# Editing a nanobody against an Aquimonas DUF922 protein

Let's start with the surface our nanobody covers: a few neighbouring strands, the end of a helix, and a loop near the N-terminus. They belong to a DUF922 domain-containing protein from Aquimonas, possibly just one domain of it.

Here is the target: MRRLGARLAIVAATSGLAAPAWADGAAIVVRELALPVEARSARAALARLYEDERLRAHALTRSRLTLRLELMPEARATAASADPNPGWERCPTLSQRERTASECRPRACRLSDFEVGMEIDVLIPEWQPLRTPDADELTLWEGVQTRLRQHEQRHREHAEVAAQHLHARLAERLGRVEDVDCLHLQTQLENLRETEVQNLRLRDRVFDETSAEAMKLRRRTR

And here is the starting binder: QVQLQESGGGLVQAGGSLRLSCAKSGRTYGVTAMGWFRQAPGKEREFVAAIRKLSGSTNYADSVKGRFTILRDKGMNTAYLQMNSLEPEDTAVYYCAAGALRPGTPGADTFWGQGTQVTVSS

Predicted starting complex, target first:
Amino acid sequence: MRRLGARLAIVAATSGLAAPAWADGAAIVVRELALPVEARSARAALARLYEDERLRAHALTRSRLTLRLELMPEARATAASADPNPGWERCPTLSQRERTASECRPRACRLSDFEVGMEIDVLIPEWQPLRTPDADELTLWEGVQTRLRQHEQRHREHAEVAAQHLHARLAERLGRVEDVDCLHLQTQLENLRETEVQNLRLRDRVFDETSAEAMKLRRRTR
Amino acid sequence: QVQLQESGGGLVQAGGSLRLSCAKSGRTYGVTAMGWFRQAPGKEREFVAAIRKLSGSTNYADSVKGRFTILRDKGMNTAYLQMNSLEPEDTAVYYCAAGALRPGTPGADTFWGQGTQVTVSS
Repeated sequence: MRRLGARLAIVAATSGLAAPAWADGAAIVVRELALPVEARSARAALARLYEDERLRAHALTRSRLTLRLELMPEARATAASADPNPGWERCPTLSQRERTASECRPRACRLSDFEVGMEIDVLIPEWQPLRTPDADELTLWEGVQTRLRQHEQRHREHAEVAAQHLHARLAERLGRVEDVDCLHLQTQLENLRETEVQNLRLRDRVFDETSAEAMKLRRRTR
Repeated sequence: QVQLQESGGGLVQAGGSLRLSCAKSGRTYGVTAMGWFRQAPGKEREFVAAIRKLSGSTNYADSVKGRFTILRDKGMNTAYLQMNSLEPEDTAVYYCAAGALRPGTPGADTFWGQGTQVTVSS
């Protein structure tokens, strides 16, 4: 069993892309992280990358889809209530016995605000030569990085689409009073997020399994 | 309905500072971000800065990074734009914007203020 950190240390090198002006809904942050590779030659650096578990698992782009919610309980009057202030506002002043009545328990919830976030970390290998490389080696390595960036750009695009899809689903519900309590509404909305994550994982897996660039990377390290 | 009222515009010498304020009133939900746009004479309205309600994350146009800071109070009833090291090219009408964020440019879901003039003399 090989752990990623045991062979290659991850060094954070923040090369953040500014989020789009008045963003496409979701709060998307992209960070490029350096994966230093010490080797005496470009081909040796490539060989070490091929042995890295993250490359074999095609996990050079990692994404985290987040959902922040602001939910407000809404009181609902029952048909049996003649109280001019039924529900939520009256509950704090009631005796313990009165609070167990169903009209005192809010059964509705409003999605007041939300934010969908997507944090994308792109791991970019950076060769750290153990001797001065010649121009041919630098050119070879730049070509490898270019192909990796092109491949990871597709994963980045998939993640951005996933975030915008979730944002649109929640935007449709913004301000709407739902006939469930806030715990249930929170669960429903988190399930939407989880479904989007599962769909994103599937889309990325299909892309990697059919990608010629991923196959070229594996072949080139021979 | 969401109403936005800008204040703090005016005339300032190059290198100077101004602080714009935008007070939001009306509906208390469905405003996930606030921001500032500006429009110089003969040009299209352009993005300046935005801040998100829940995370407080900020975004800036490249032309203002390092010079302008967008802020908000905790409930985002007021947004501020601190403008430092002002240049004549910053001369424009500055508009406050608010709404639920959507893909693409702000649209029908976006609320706008009336604008406040900022003039930077050389």

All structures and effects come from computer prediction, not measurement. Numbering runs sequentially along each chain, without an antibody scheme. Every edit is made in the binder's parent sequence, the best design so far.

## 1. K53S and P103N

K53, in CDR2, forms salt bridges with target E70 and D113, while P103, in CDR3, grazes target D24, G25 and Q164. Together the edits badly hurt predicted binding. No reliable pose emerges. Losing the charge is a plausible cause, but we can't separate the edits.

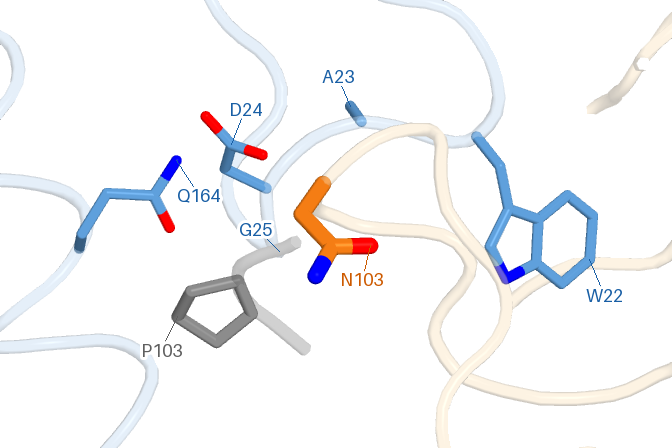
P103N on the parent's pose near target D24, G25 and Q164, with the old side chain gray, the new one orange and the target blue. Throughout, dashed lines are the polar contacts of just the one model drawn; the text goes by what most predictions agree on, which may be fewer bonds.

## 2. G30L and R52H

G30, in CDR1, hydrogen-bonds backbone to backbone with target S112. R52, in CDR2, bonds to the backbone of target G25 and A26. When you make both edits, predicted affinity falls sharply. The model finds no convincing placement; perhaps histidine lacks arginine's reach, or leucine disturbs the backbone pairing.

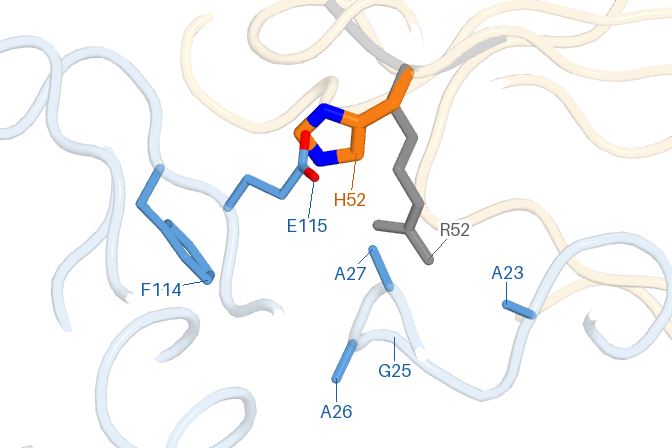
R52H on the parent's pose near target G25, A26 and E115.

## 3. L54R and L101N

L54 lies against target R68 and D113 through E115. L101 contacts target W22, G25 and H167. This variant is a drop, predicted to bind far worse. Its pose is uncertain, and replacing both leucines with polar residues probably sacrifices hydrophobic packing.

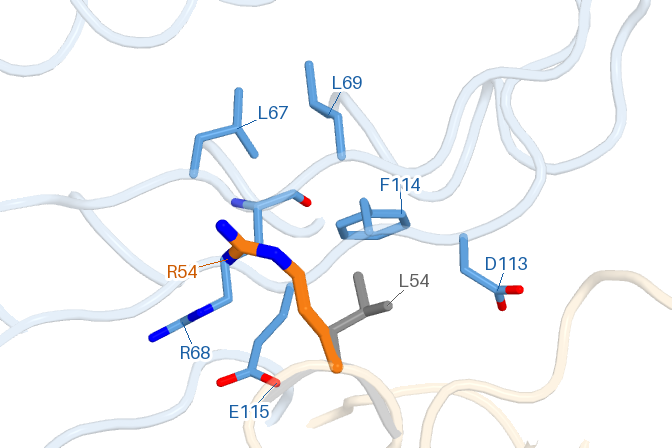
L54R on the parent's pose near target R68, F114 and E115.

## 4. Y29L and G30R

Y29 rests on target R110, S112 and G175, next to G30's backbone bond. In silico, this looks like a downgrade. R30 gains a salt bridge to target D113, but L29 finds no lasting contact, and the shifted binder loses its V31 backbone bond to D113. Apparently the bridge can't repay those losses.

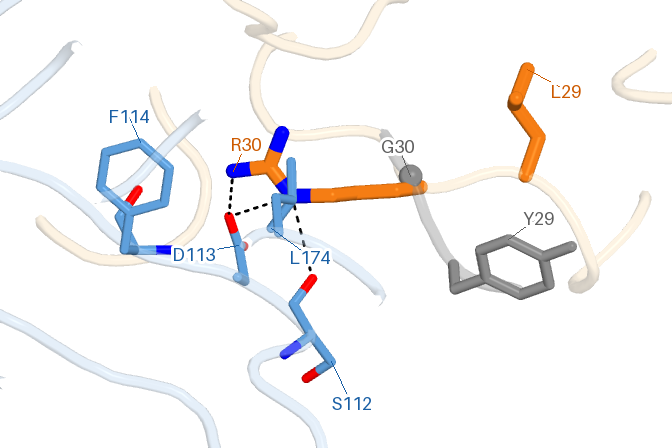
G30R and Y29L near target S112, D113 and L174, with the old binder laid onto the new pose.

## 5. L54D and P106T

L54 sits on the target's strands, and P106, in CDR3, leans on target W22. According to the prediction, the variant binds far worse than the parent. No dependable pose results. Aspartate might be repelled by target D113 and E115, though either edit could be responsible.

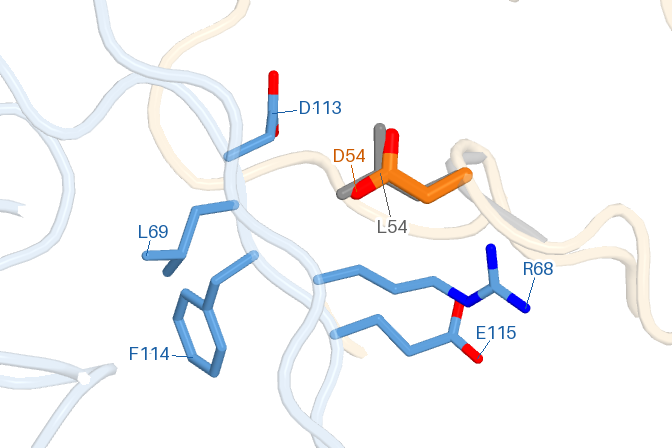
L54D on the parent's pose near target D113, F114 and E115.

## 6. P106T

Now P106, against target W22, changes alone. This severely hurts modelled binding. The pose is again unresolved, so proline's ring may supply packing or hold CDR3 in shape. This edit could also account for the previous result without L54D.

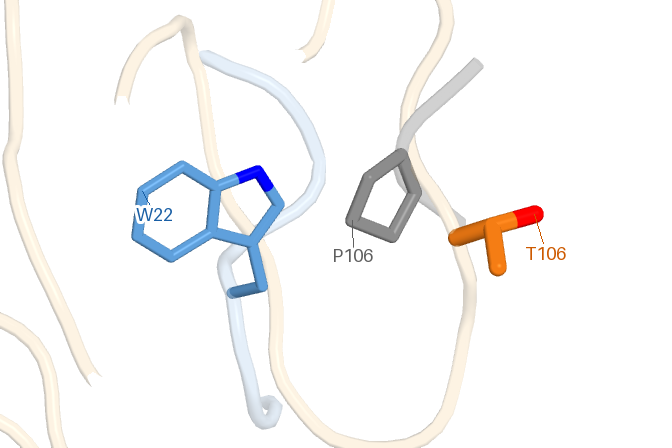
P106T on the parent's pose beside target W22.

## 7. G99Y

G99, in CDR3, only brushes target W22. Put tyrosine there, and predicted affinity rises. The ring meets target A23, and the binder shifts, moving its L101 from target W22 onto F114 and L174. Filling space beside the loop and reseating that leucine may both help. G99Y joins the parent sequence.

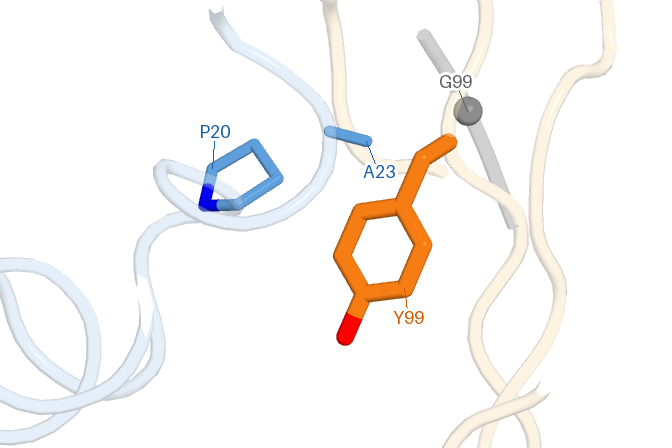
G99Y near target P20 and A23, with the old binder laid onto the new pose.

## 8. Y29F and Y99R

Y29 now touches target S112 and G175, and Y99 touches target A23. The prediction shows essentially no gain and no loss. F29 adds target L174, while R99 meets target W22 and forms a salt bridge with D24. The new contacts may merely offset the old, and the parent stays.

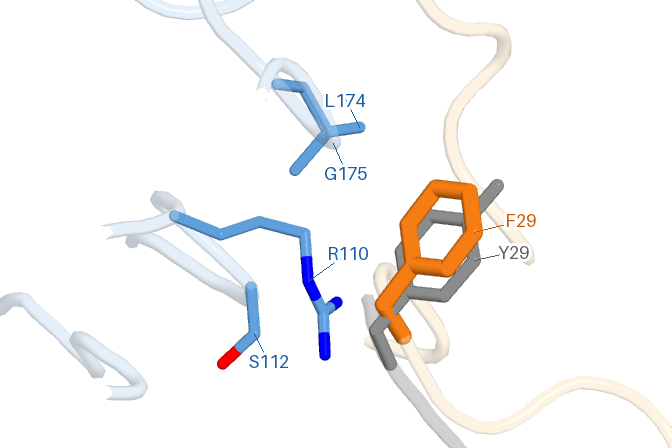
Y29F among target R110, S112, L174 and G175.

## 9. R52Q and T105Q

R52 lies across target A27 and E115; T105, in CDR3, skims target A171. The computed result is a downgrade. Q105 still only skims, and Q52 makes just glancing contact with the target's loop, suggesting that arginine's length or charge matters.

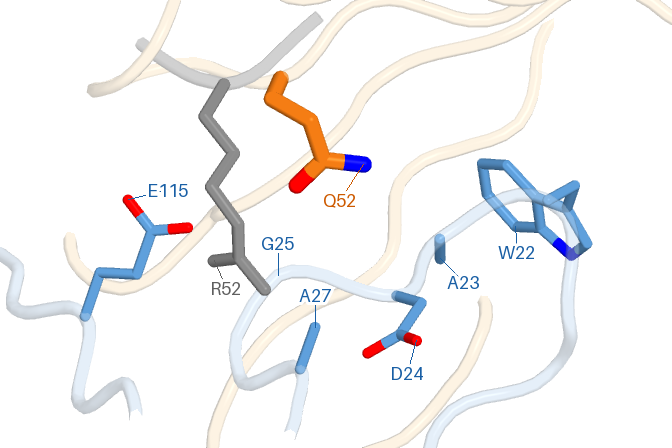
R52Q near target W22 through G25, A27 and E115.

## 10. L54A and A108L

L54 nestles among target R68, L69 and D113 through E115, whereas A108, in CDR3, has no consistent contact. The variant is predicted to bind much worse than the parent. No trustworthy pose appears. Alanine probably leaves a gap, although A108L may contribute.

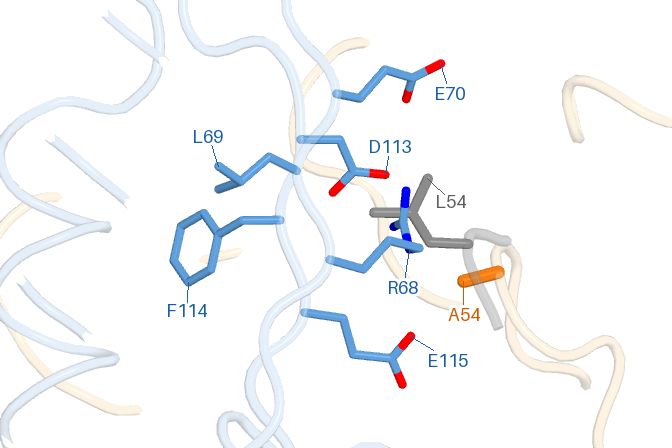
L54A near target R68, L69, F114 and E115.

## 11. K53G and P103S

K53 pairs with target E70, and P103 lightly touches target A171 and L174. These edits greatly hurt predicted binding. S103 gains a hydrogen bond to the backbone of target L174, but G53 loses touch. The missing salt bridge is again a likely cost.

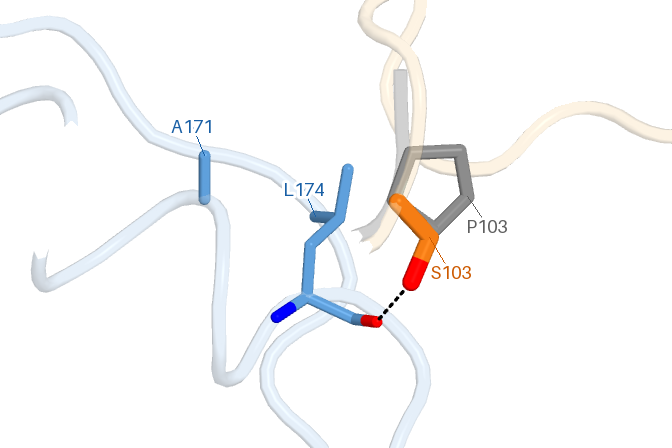
P103S beside target A171 and L174.

## 12. S57L and T110I

Neither S57, in CDR2, nor T110, in CDR3, holds a steady contact. With both edits in, predicted affinity rises. The pose shifts, L57 reaches target V29, and I110 reaches target A19. Added hydrophobic contact seems to outweigh a lost backbone bond from binder S55 to target E115. We carry both forward, without knowing each one's share.

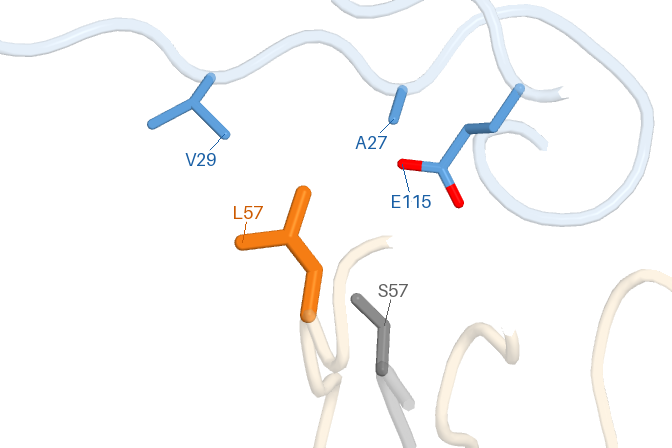
S57L near target A27, V29 and E115.

## 13. R52P and L57A

R52 now bonds to the backbone of target W22 and G25 and pairs with target E115. L57 covers target V29. This one is a drop, with far weaker modelled binding. The placement is unreliable. Proline can't donate arginine's hydrogen bonds, and alanine probably falls short of the valine.

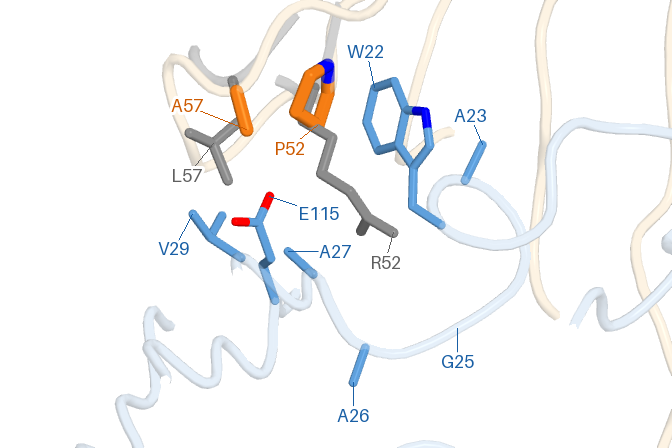
R52P and L57A on the parent's pose near target W22, G25, V29 and E115.

## 14. S55G and I110Q

S55, in CDR2, touches target R68 and hydrogen-bonds to target E115. I110 rests on target A19. In silico, the pair looks like a downgrade. G55 hardly reaches its former partners, Q110 moves to target P20, and binder V31 loses its bond to target D113. Losing either the hydroxyl or the hydrophobic side chain could explain it.

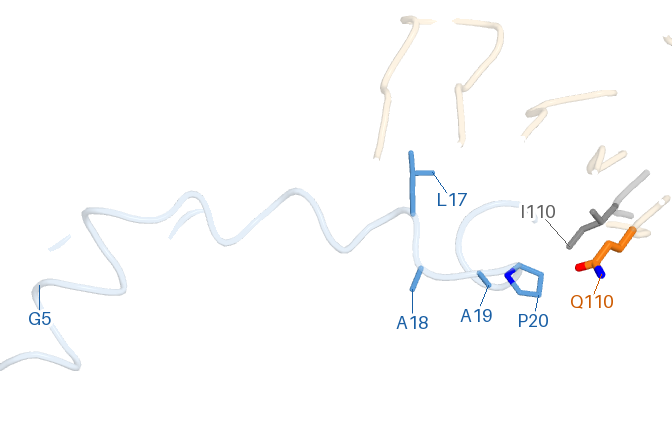
I110Q near target A18, A19 and P20.

## 15. G107F

G107, in CDR3, grazes target D24 and H167. By the prediction, this variant binds about as well as the parent. The pose shifts and binder P106 gains a backbone bond to target H167, but the new ring only brushes target D24, probably burying little. We keep the parent.

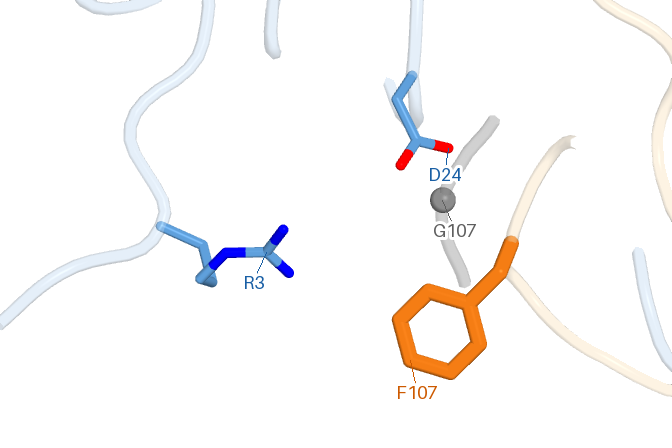
G107F near target R3 and D24.

## 16. K53S and L57V

K53 bridges to target E70 and D113, and L57 sits on target V29. The edits hurt predicted binding severely. S53 scarcely reaches target D113, V57 loses contact, and the shifted binder's G30 and V31 give up backbone bonds to D113. Both new side chains may simply be too short, and serine also lacks the charge.

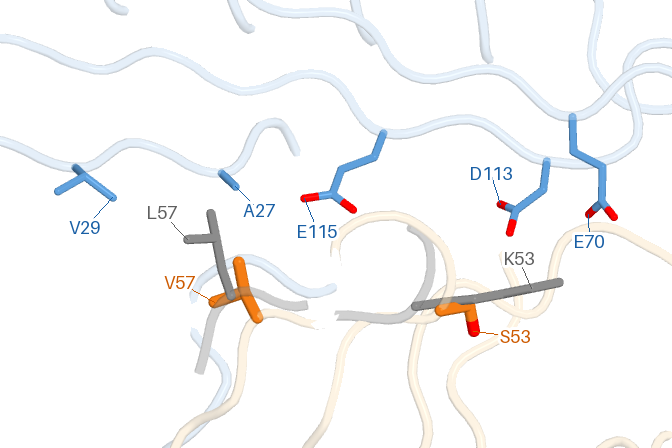
K53S and L57V near target V29, E70 and D113.

## 17. Y29F and Y99R

This pair returns on a parent carrying L57 and I110. Here Y29 touches target S112, and Y99 covers target A19, P20 and A23. When you make the edits, predicted affinity rises. F29 adds target L174, while R99 bonds to the backbone of target W22 and pairs with D24. The pose shifts, bringing binder A33 and F37 against target W22. That seating may explain why a previously neutral pair now helps, and both edits stay.

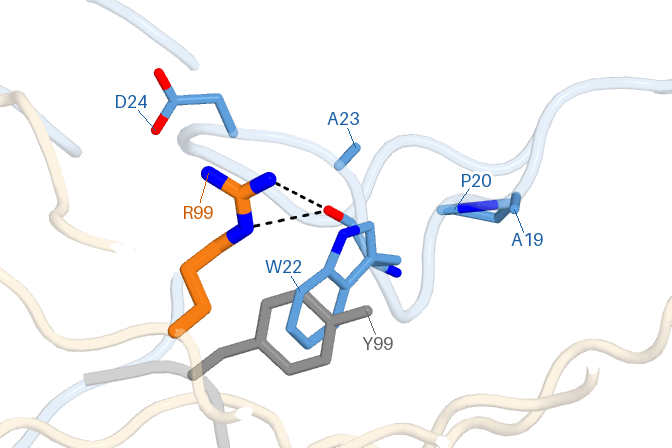
Y99R near target W22, A23 and D24.

## What this target wants

The best design overall carries Y29F, S57L, G99R and T110I, and is predicted to bind far better than the start, with a confidently modelled interface.

Here is its sequence: QVQLQESGGGLVQAGGSLRLSCAKSGRTFGVTAMGWFRQAPGKEREFVAAIRKLSGLTNYADSVKGRFTILRDKGMNTAYLQMNSLEPEDTAVYYCAARALRPGTPGADIFWGQGTQVTVSS

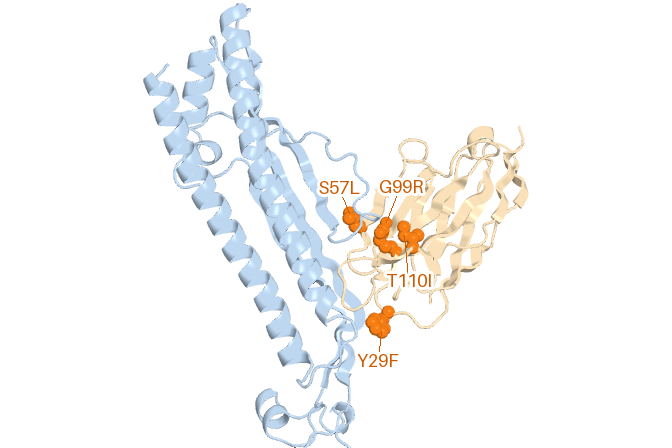
The final complex, with the target pale blue, the binder pale orange and side chains that differ from the start as orange spheres.

Along the target's strands, the predictions favor keeping the heart of CDR2: long, positive R52 reaching the loop backbone, K53 facing target E70 and D113, hydrophobic L54 against target F114, and S55's hydroxyl at target E115. In CDR1, they favor aromatic F29 near target L174 and G30 paired with target S112.

At the target's loop, they favor surrounding W22 with nonpolar binder residues, including A33, F37 and I110, with binder R99 meeting target D24 and binder L57 reaching target V29. Toward the helix, they favor keeping CDR3's hydrophobic L101 and rigid P106.

They argue against shortening or neutralizing binder R52 and K53, shrinking the contacting leucines or making them polar, and putting threonine at 106. Most of this evidence comes from paired edits, so individual roles remain inferences, and the same edits can fare differently on another parent.